The target was a cupin domain-containing protein from Oceanospirillaceae, and the site was a surface made mostly of loops, with a few strand residues beside them. The binder was a nanobody, numbered here sequentially along its chain. All structures were computer models, and the binding outcomes drawn from them were predictions, not measurements.

Target sequence: MTRIDLIKMEGARVARISLAPGEISPNHYHTEVVENVVCLAGKLEIRFDDSSKTEVLVPGNIYEIKPEEPHFLINLCDSTSEYLLVQKGAYDFVPAQ

Starting nanobody: QVQLQESGGGLVQPGGSLRLSCSASGSTFNLNNMGWYRQALGKQRELVANISPRGSTLYIDSVKGRFTISRDNAKNMVYLQMNSLKPEDTAVYFCNAMVLDEDDPELLTYYWGQGTQVTVSS

Backbone model:
Amino acid sequence: MTRIDLIKMEGARVARISLAPGEISPNHYHTEVVENVVCLAGKLEIRFDDSSKTEVLVPGNIYEIKPEEPHFLINLCDSTSEYLLVQKGAYDFVPAQ
Amino acid sequence: QVQLQESGGGLVQPGGSLRLSCSASGSTFNLNNMGWYRQALGKQRELVANISPRGSTLYIDSVKGRFTISRDNAKNMVYLQMNSLKPEDTAVYFCNAMVLDEDDPELLTYYWGQGTQVTVSS
Repeated sequence: MTRIDLIKMEGARVARISLAPGEISPNHYHTEVVENVVCLAGKLEIRFDDSSKTEVLVPGNIYEIKPEEPHFLINLCDSTSEYLLVQKGAYDFVPAQ
Repeated sequence: QVQLQESGGGLVQPGGSLRLSCSASGSTFNLNNMGWYRQALGKQRELVANISPRGSTLYIDSVKGRFTISRDNAKNMVYLQMNSLKPEDTAVYFCNAMVLDEDDPELLTYYWGQGTQVTVSS
């Protein structure tokens, strides 16, 4: 997993993230941040930890994750997947339990 | 630091079952996604199954319906119940912990056990 910060300022963050095959993002939530996940390459699955809900993203798809929704992303492809993470709000990072 | 120890591998006939166990040590087990990976001879290590801290599970297509990943957070244990085993399931199976990175909590460090051999032969 790699992360390149494009914008990092008060109330707004934008990063490009790459996941190798089978890699995940951290299982976490934010208390105030609204996240938009923009798939750039490969195929991504968003898993919501407190439900059976899943969302599949292919390049060009966008999904909005609300505050207080524990989640992680996983790359189920045999190649690298990439996404843009757009975060708006007062930043925190809460590991999911 | 996380330390992982697998057990339960062995030789089994096609159609048989095995249950793999993984004991984990570390203060953050309850926060970690846990997984099973496998590596067949001459192939790259591949994901088999993932389980979240709250028990949400995910499987690759080739094992879906046959394998079940589970966890016991009170005992720091992860399991893989493997049913209807096929010769294609022959591999070294690795327990894996996906732990928040010390320097950047938005990244993960992957920890691996030593592996346990599963052999399915007629």

In the starting model, CDR2 lay against the target's R47, D49, I74 and Q97. CDR3 reached from the target's M1 and R3, across the loop from E23 to P26, to Y91, F93 and P95. Each trial altered the parent sequence, meaning the highest-ranked design up to that point.

Trial 1 made the change N50→Q in CDR2, where the asparagine had only grazed the target's I24 and F72. The variant was a poorer predicted binder. It could not be placed reliably on the target, perhaps because the longer amide fitted badly in that space. The parent sequence was kept.

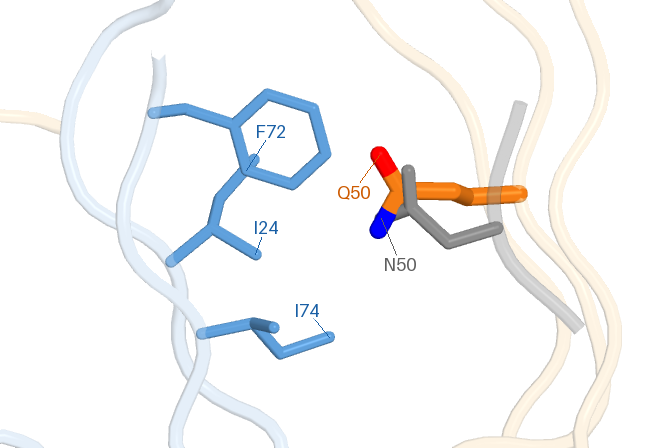
N50→Q near the target's I24, F72 and I74, with the old side chain gray, the new one orange and target residues blue. The close-ups each come from a single predicted structure, whose polar contacts are dashed; some don't hold up in repeat predictions, and the text doesn't count them.

Trial 2 combined R54→T and L58→R in CDR2. R54 had rested on the target's D49 and Q97 and hydrogen-bonded to the Q97 backbone, while L58 had lain against R47, I74 and L76. The pair was far inferior by the score and was discarded. No dependable complex emerged, and this trial could not divide the blame between the lost arginine and the lost leucine.

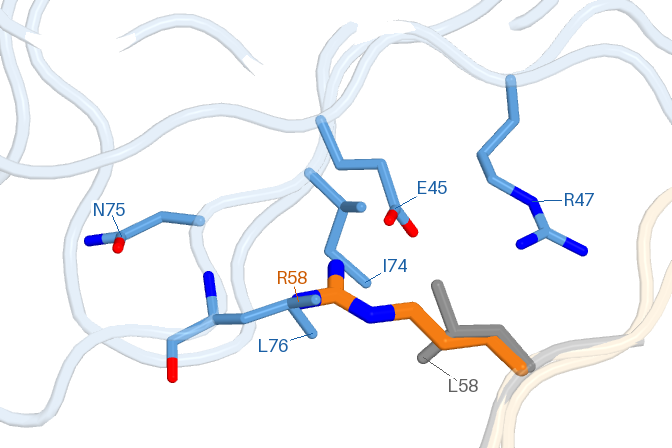
L58→R among the target's R47, I74 and L76.

In trial 3, S56→N replaced a CDR2 serine that had hydrogen-bonded to the target's R47. Predicted binding was essentially unchanged. The asparagine bonded instead to the side chain and backbone of the target's D49, so one polar attachment apparently substituted for another. The serine stayed.

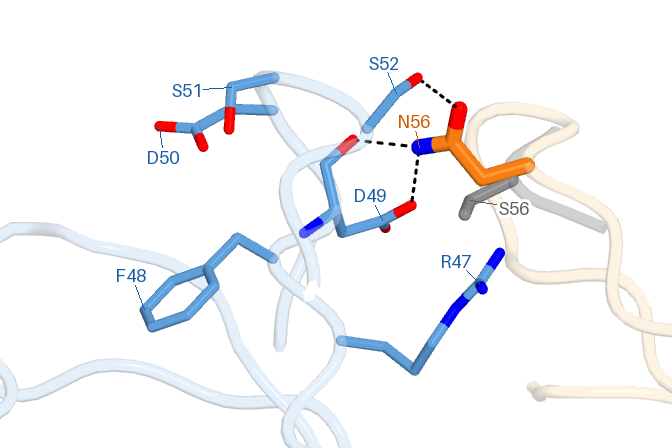
S56→N beside the target's R47, D49 and D50.

Trial 4 introduced L107→E in CDR3, at a leucine that had leaned on the target's M1. This was expected to reduce affinity greatly and was not adopted. The binding geometry became uncertain. A carboxylate is costly to remove from water and was probably a poor partner for methionine.

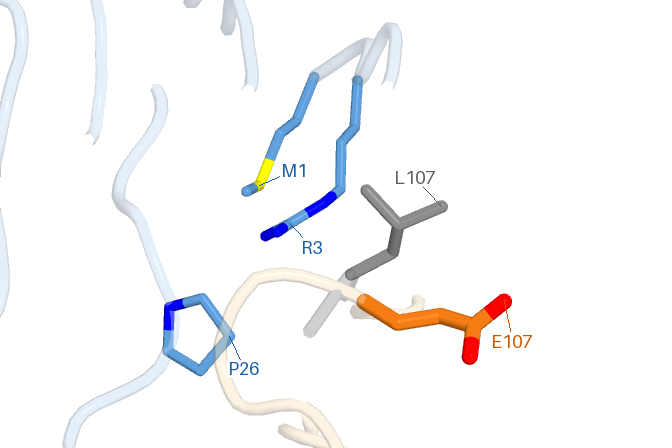
L107→E near the target's M1, R3 and P26.

Trial 5 paired L107→W with Y110→V. Besides the leucine's contact with the target's M1, this involved a CDR3 tyrosine that had covered E23 and hydrogen-bonded to the I24 backbone. The variant underperformed badly in silico and was dropped. Modeling gave no trustworthy arrangement. Tryptophan may have been too bulky, and valine had no side-chain group to supply the bond, but the effects were not separable.

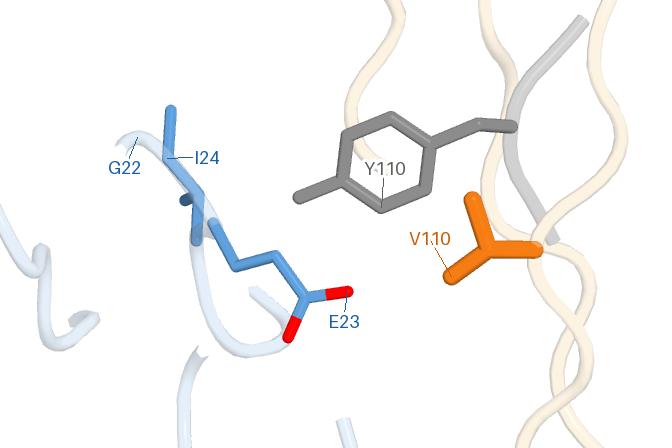
Y110→V beside the target's G22, E23 and I24.

Trial 6 tested T57→E in CDR2 with P105→I in CDR3. T57 had bonded through its backbone to the target's R47, and P105 had sat against F93. The variant was about level by the score, so the parent sequence remained. I105 still met F93, suggesting that another nonpolar side chain could serve there, while E57 hardly reached R47. The binder's Y37 gained packing on the target's G22, but its S52 and R54 lost their contacts with D49, and R54 also lost its bond to Q97.

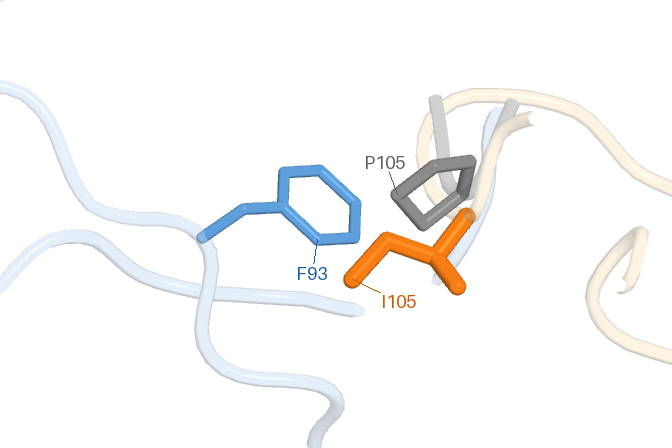
P105→I next to the target's F93.

In trial 7, Y110→F removed just the hydroxyl from the tyrosine that lay on the target's E23 and bonded to the I24 backbone. The change was predicted to weaken binding sharply and was rejected. No reliable complex was found. Because the ring was preserved, the hydroxyl's hydrogen bond was the likely missing element, which could also have contributed to the result with valine.

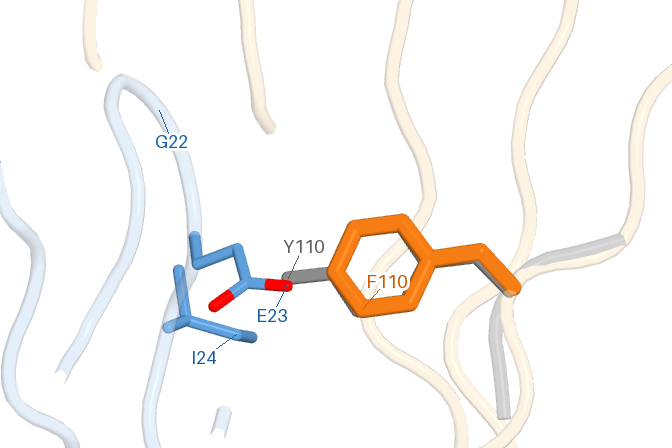
Y110→F alongside the target's G22, E23 and I24.

Trial 8 brought together R54→E and T57→R. The old arginine had touched the target's D49 and Q97, and the threonine's backbone had bonded to R47. This variant was a much poorer predicted binder and was set aside. Its placement was unresolved. Each change put a charge near a like charge on the target, E54 near D49 and R57 near R47, so repulsion at either position was plausible.

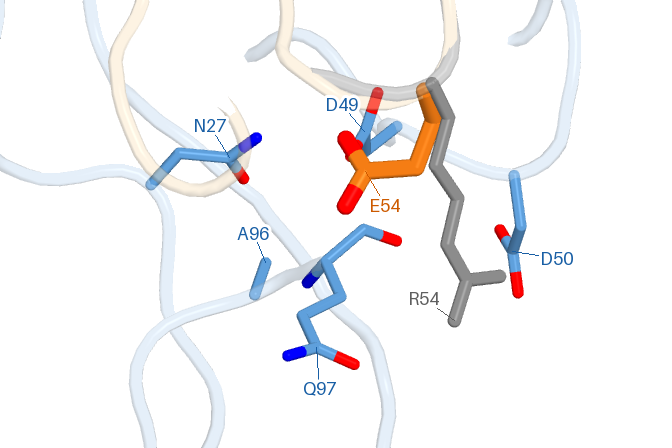
R54→E near the target's D49, D50 and Q97.

Trial 9 made the change N33→L in CDR1, where the asparagine had rested against the target's I24. The leucine variant was inferior by the score and was not retained. It yielded no convincing complex. A nonpolar neighbor might have seemed to invite leucine, but the position may have needed the amide's polarity or flatter shape.

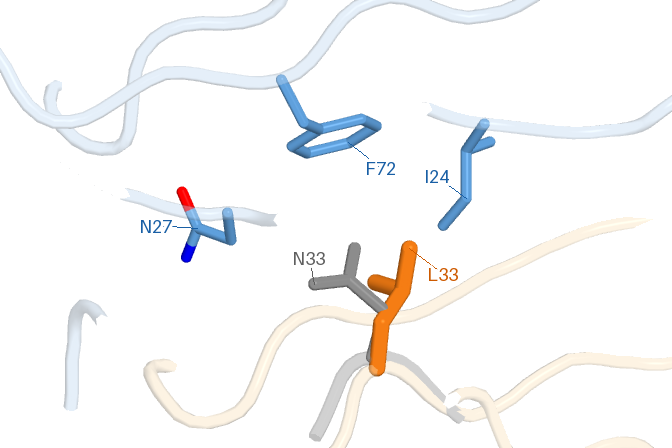
N33→L near the target's I24, N27 and F72.

Trial 10 examined L58→R alone, replacing the leucine that lay on the target's R47, I74 and L76. It was expected to reduce affinity severely, and the leucine was kept. Again the nanobody had no well-defined position. Arginine probably suited neither the hydrophobic patch nor the positive charge of R47. This change alone could have accounted for trial 2, although that did not show R54→T to be harmless.

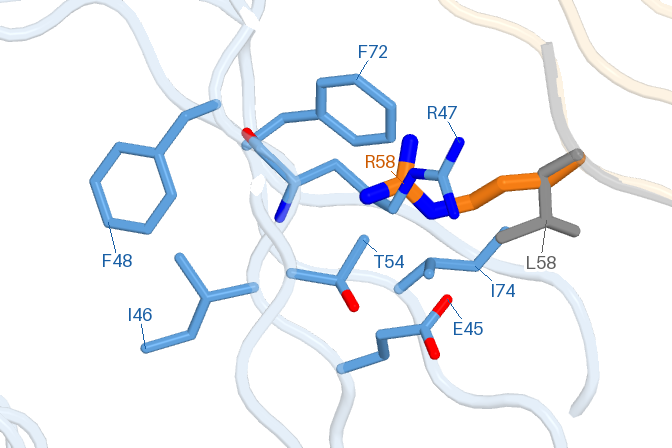
L58→R by the target's R47, F72 and I74.

In trial 11, L108→V shortened a CDR3 side chain that had touched the target's I24 and P26. The variant outperformed the parent sequence in silico and took its place. Valine kept P26 and exchanged I24 for M1. In CDR1, N32 packed against the target's N27 and bonded to its backbone, and N33 also hydrogen-bonded to N27. Meanwhile the binder's L31, N33 and L47 gave up contacts with Q97, I24 and G22, respectively. The smaller side chain may have let the nanobody settle so that CDR1 could reach N27.

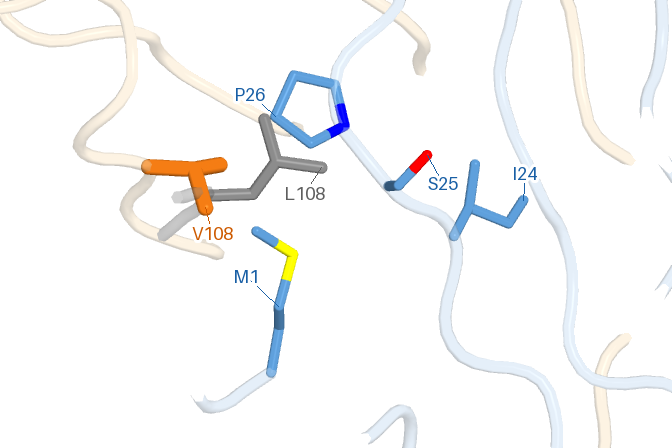
L108→V among the target's M1, I24, S25 and P26.

Trial 12 tried N30→T on this new parent sequence, at a CDR1 residue that had only brushed the target's Q97. It was predicted to weaken binding substantially and was abandoned. T30 made no lasting contact, and the nanobody shifted. Its Q44 and L58 gained packing on the target's P21 and F72, but N32 and N33 lost their hold on N27. The asparagine had possibly helped to shape CDR1.

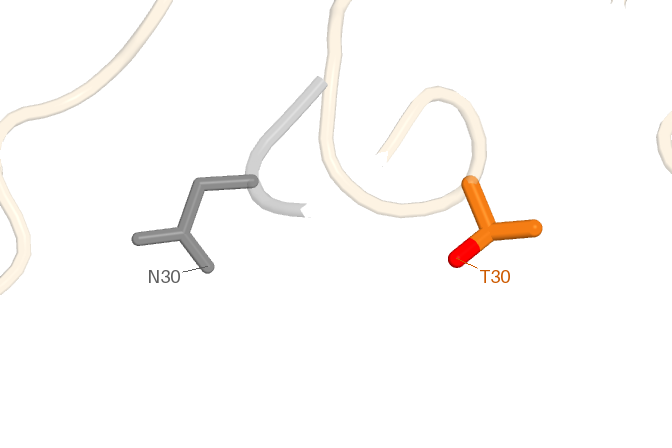
N30→T, with no target residue near enough to be drawn.

Trial 13 combined F29→I in CDR1 with T57→A in CDR2. In the parent sequence, these residues were only marginally in contact with the target's Q97 and R47, respectively. The variant was a better predicted binder and became the parent sequence, carrying both changes along with V108. I29 had no persistent target contact, and A57 still only skimmed R47, but the binder's N33 added packing on N27. Direct contacts did not explain the gain. An adjustment of the loops was possible, and neither change could be credited alone.

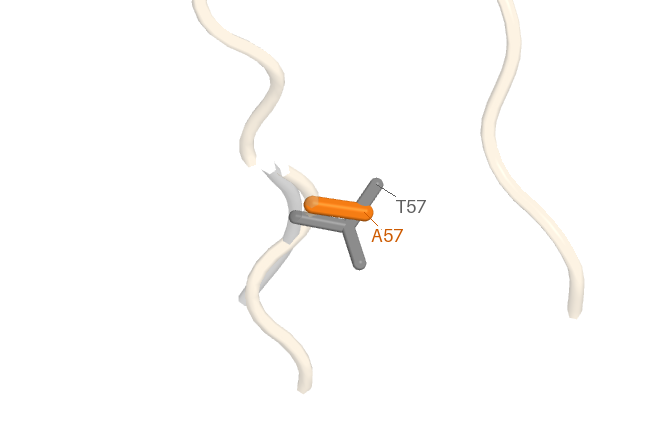
T57→A, with no target residue within drawing range.

In trial 14, R54→G removed a side chain that by then formed salt bridges with the target's D49 and D50, lay against Q97 and bonded to its backbone. The variant was markedly inferior by the score, so arginine stayed. Glycine managed only a backbone-to-backbone bond with Q97, and the binder's N33 left N27 for the backbone of the target's S25. Loss of charge pairing was the likely cause, consistent with the earlier pairs containing T54 or E54.

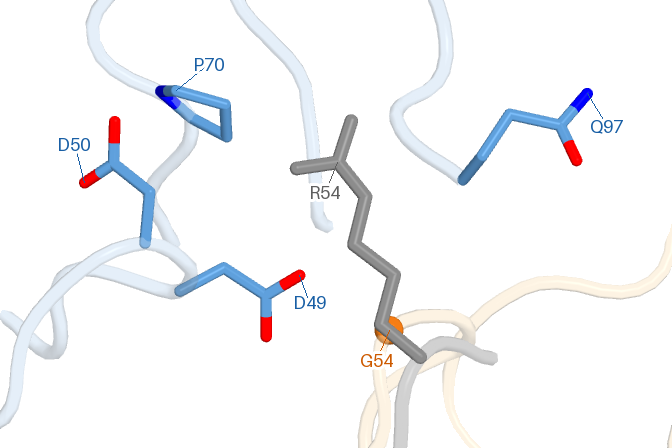
R54→G near the target's D49, D50 and Q97.

Trial 15 introduced N50→I, where the asparagine now packed against the target's I24. The change was expected to reduce affinity considerably and was not carried forward. Isoleucine touched both I24 and F72, but the binder's N33 lost its bond and packing with N27. Taken with the glutamine variant, this suggested that the position had little tolerance for a longer or bulkier side chain, even one that added hydrophobic contact.

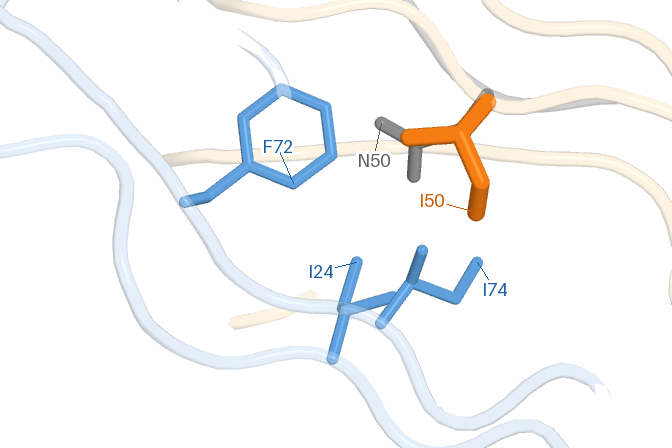
N50→I beside the target's I24, F72 and I74.

Trial 16 joined P53→A in CDR2 with L100→D in CDR3. The proline had lain against the target's Q97, and the leucine against P26 and P95. The pair underperformed by a wide margin in silico and was discarded. A53 still touched Q97, while D100 kept P95 and bonded to Q97 but lost P26. The binder's R54 no longer packed on Q97, and N33 again traded N27 for the S25 backbone. A charge between two prolines or a more flexible CDR2 could each have been responsible.

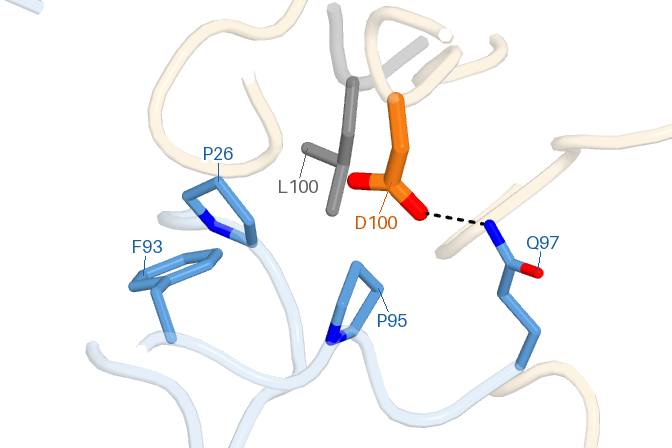
L100→D among the target's P26, P95 and Q97.

The best design overall came from trial 13 and carried F29→I, T57→A and L108→V. It was a far better predicted binder than the starting nanobody, and its interface was modeled with confidence.

Final nanobody: QVQLQESGGGLVQPGGSLRLSCSASGSTINLNNMGWYRQALGKQRELVANISPRGSALYIDSVKGRFTISRDNAKNMVYLQMNSLKPEDTAVYFCNAMVLDEDDPELVTYYWGQGTQVTVSS

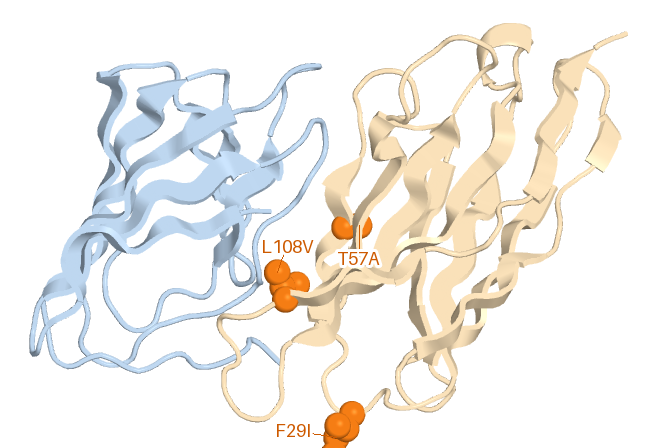
The final complex, with the target pale blue, the binder pale orange and the side chains that differ from the start as orange spheres.

For this target, the predictions favored a binder with a positive R54 facing the target's D49 and D50, a hydrophobic L58 over R47, F72 and I74, and Y110 with its hydroxyl available to the I24 backbone. They also favored compact V108 against the target's P26, a small N50 beside I24, and polar N32 and N33 at N27. In the final model, the binder's M98, L100 and P105 provided nonpolar cover for the target's I24, P26, F93 and P95, and E106 paired with R3 and R13, although M98 and E106 were never varied. Positions 56, 57 and 105 appeared more tolerant. The changes to avoid were arginine at 58, glutamate at 107, removal of the R54 side chain or the Y110 hydroxyl, added bulk at 50, and substitutions such as N30→T that drew CDR1 away from the target's N27.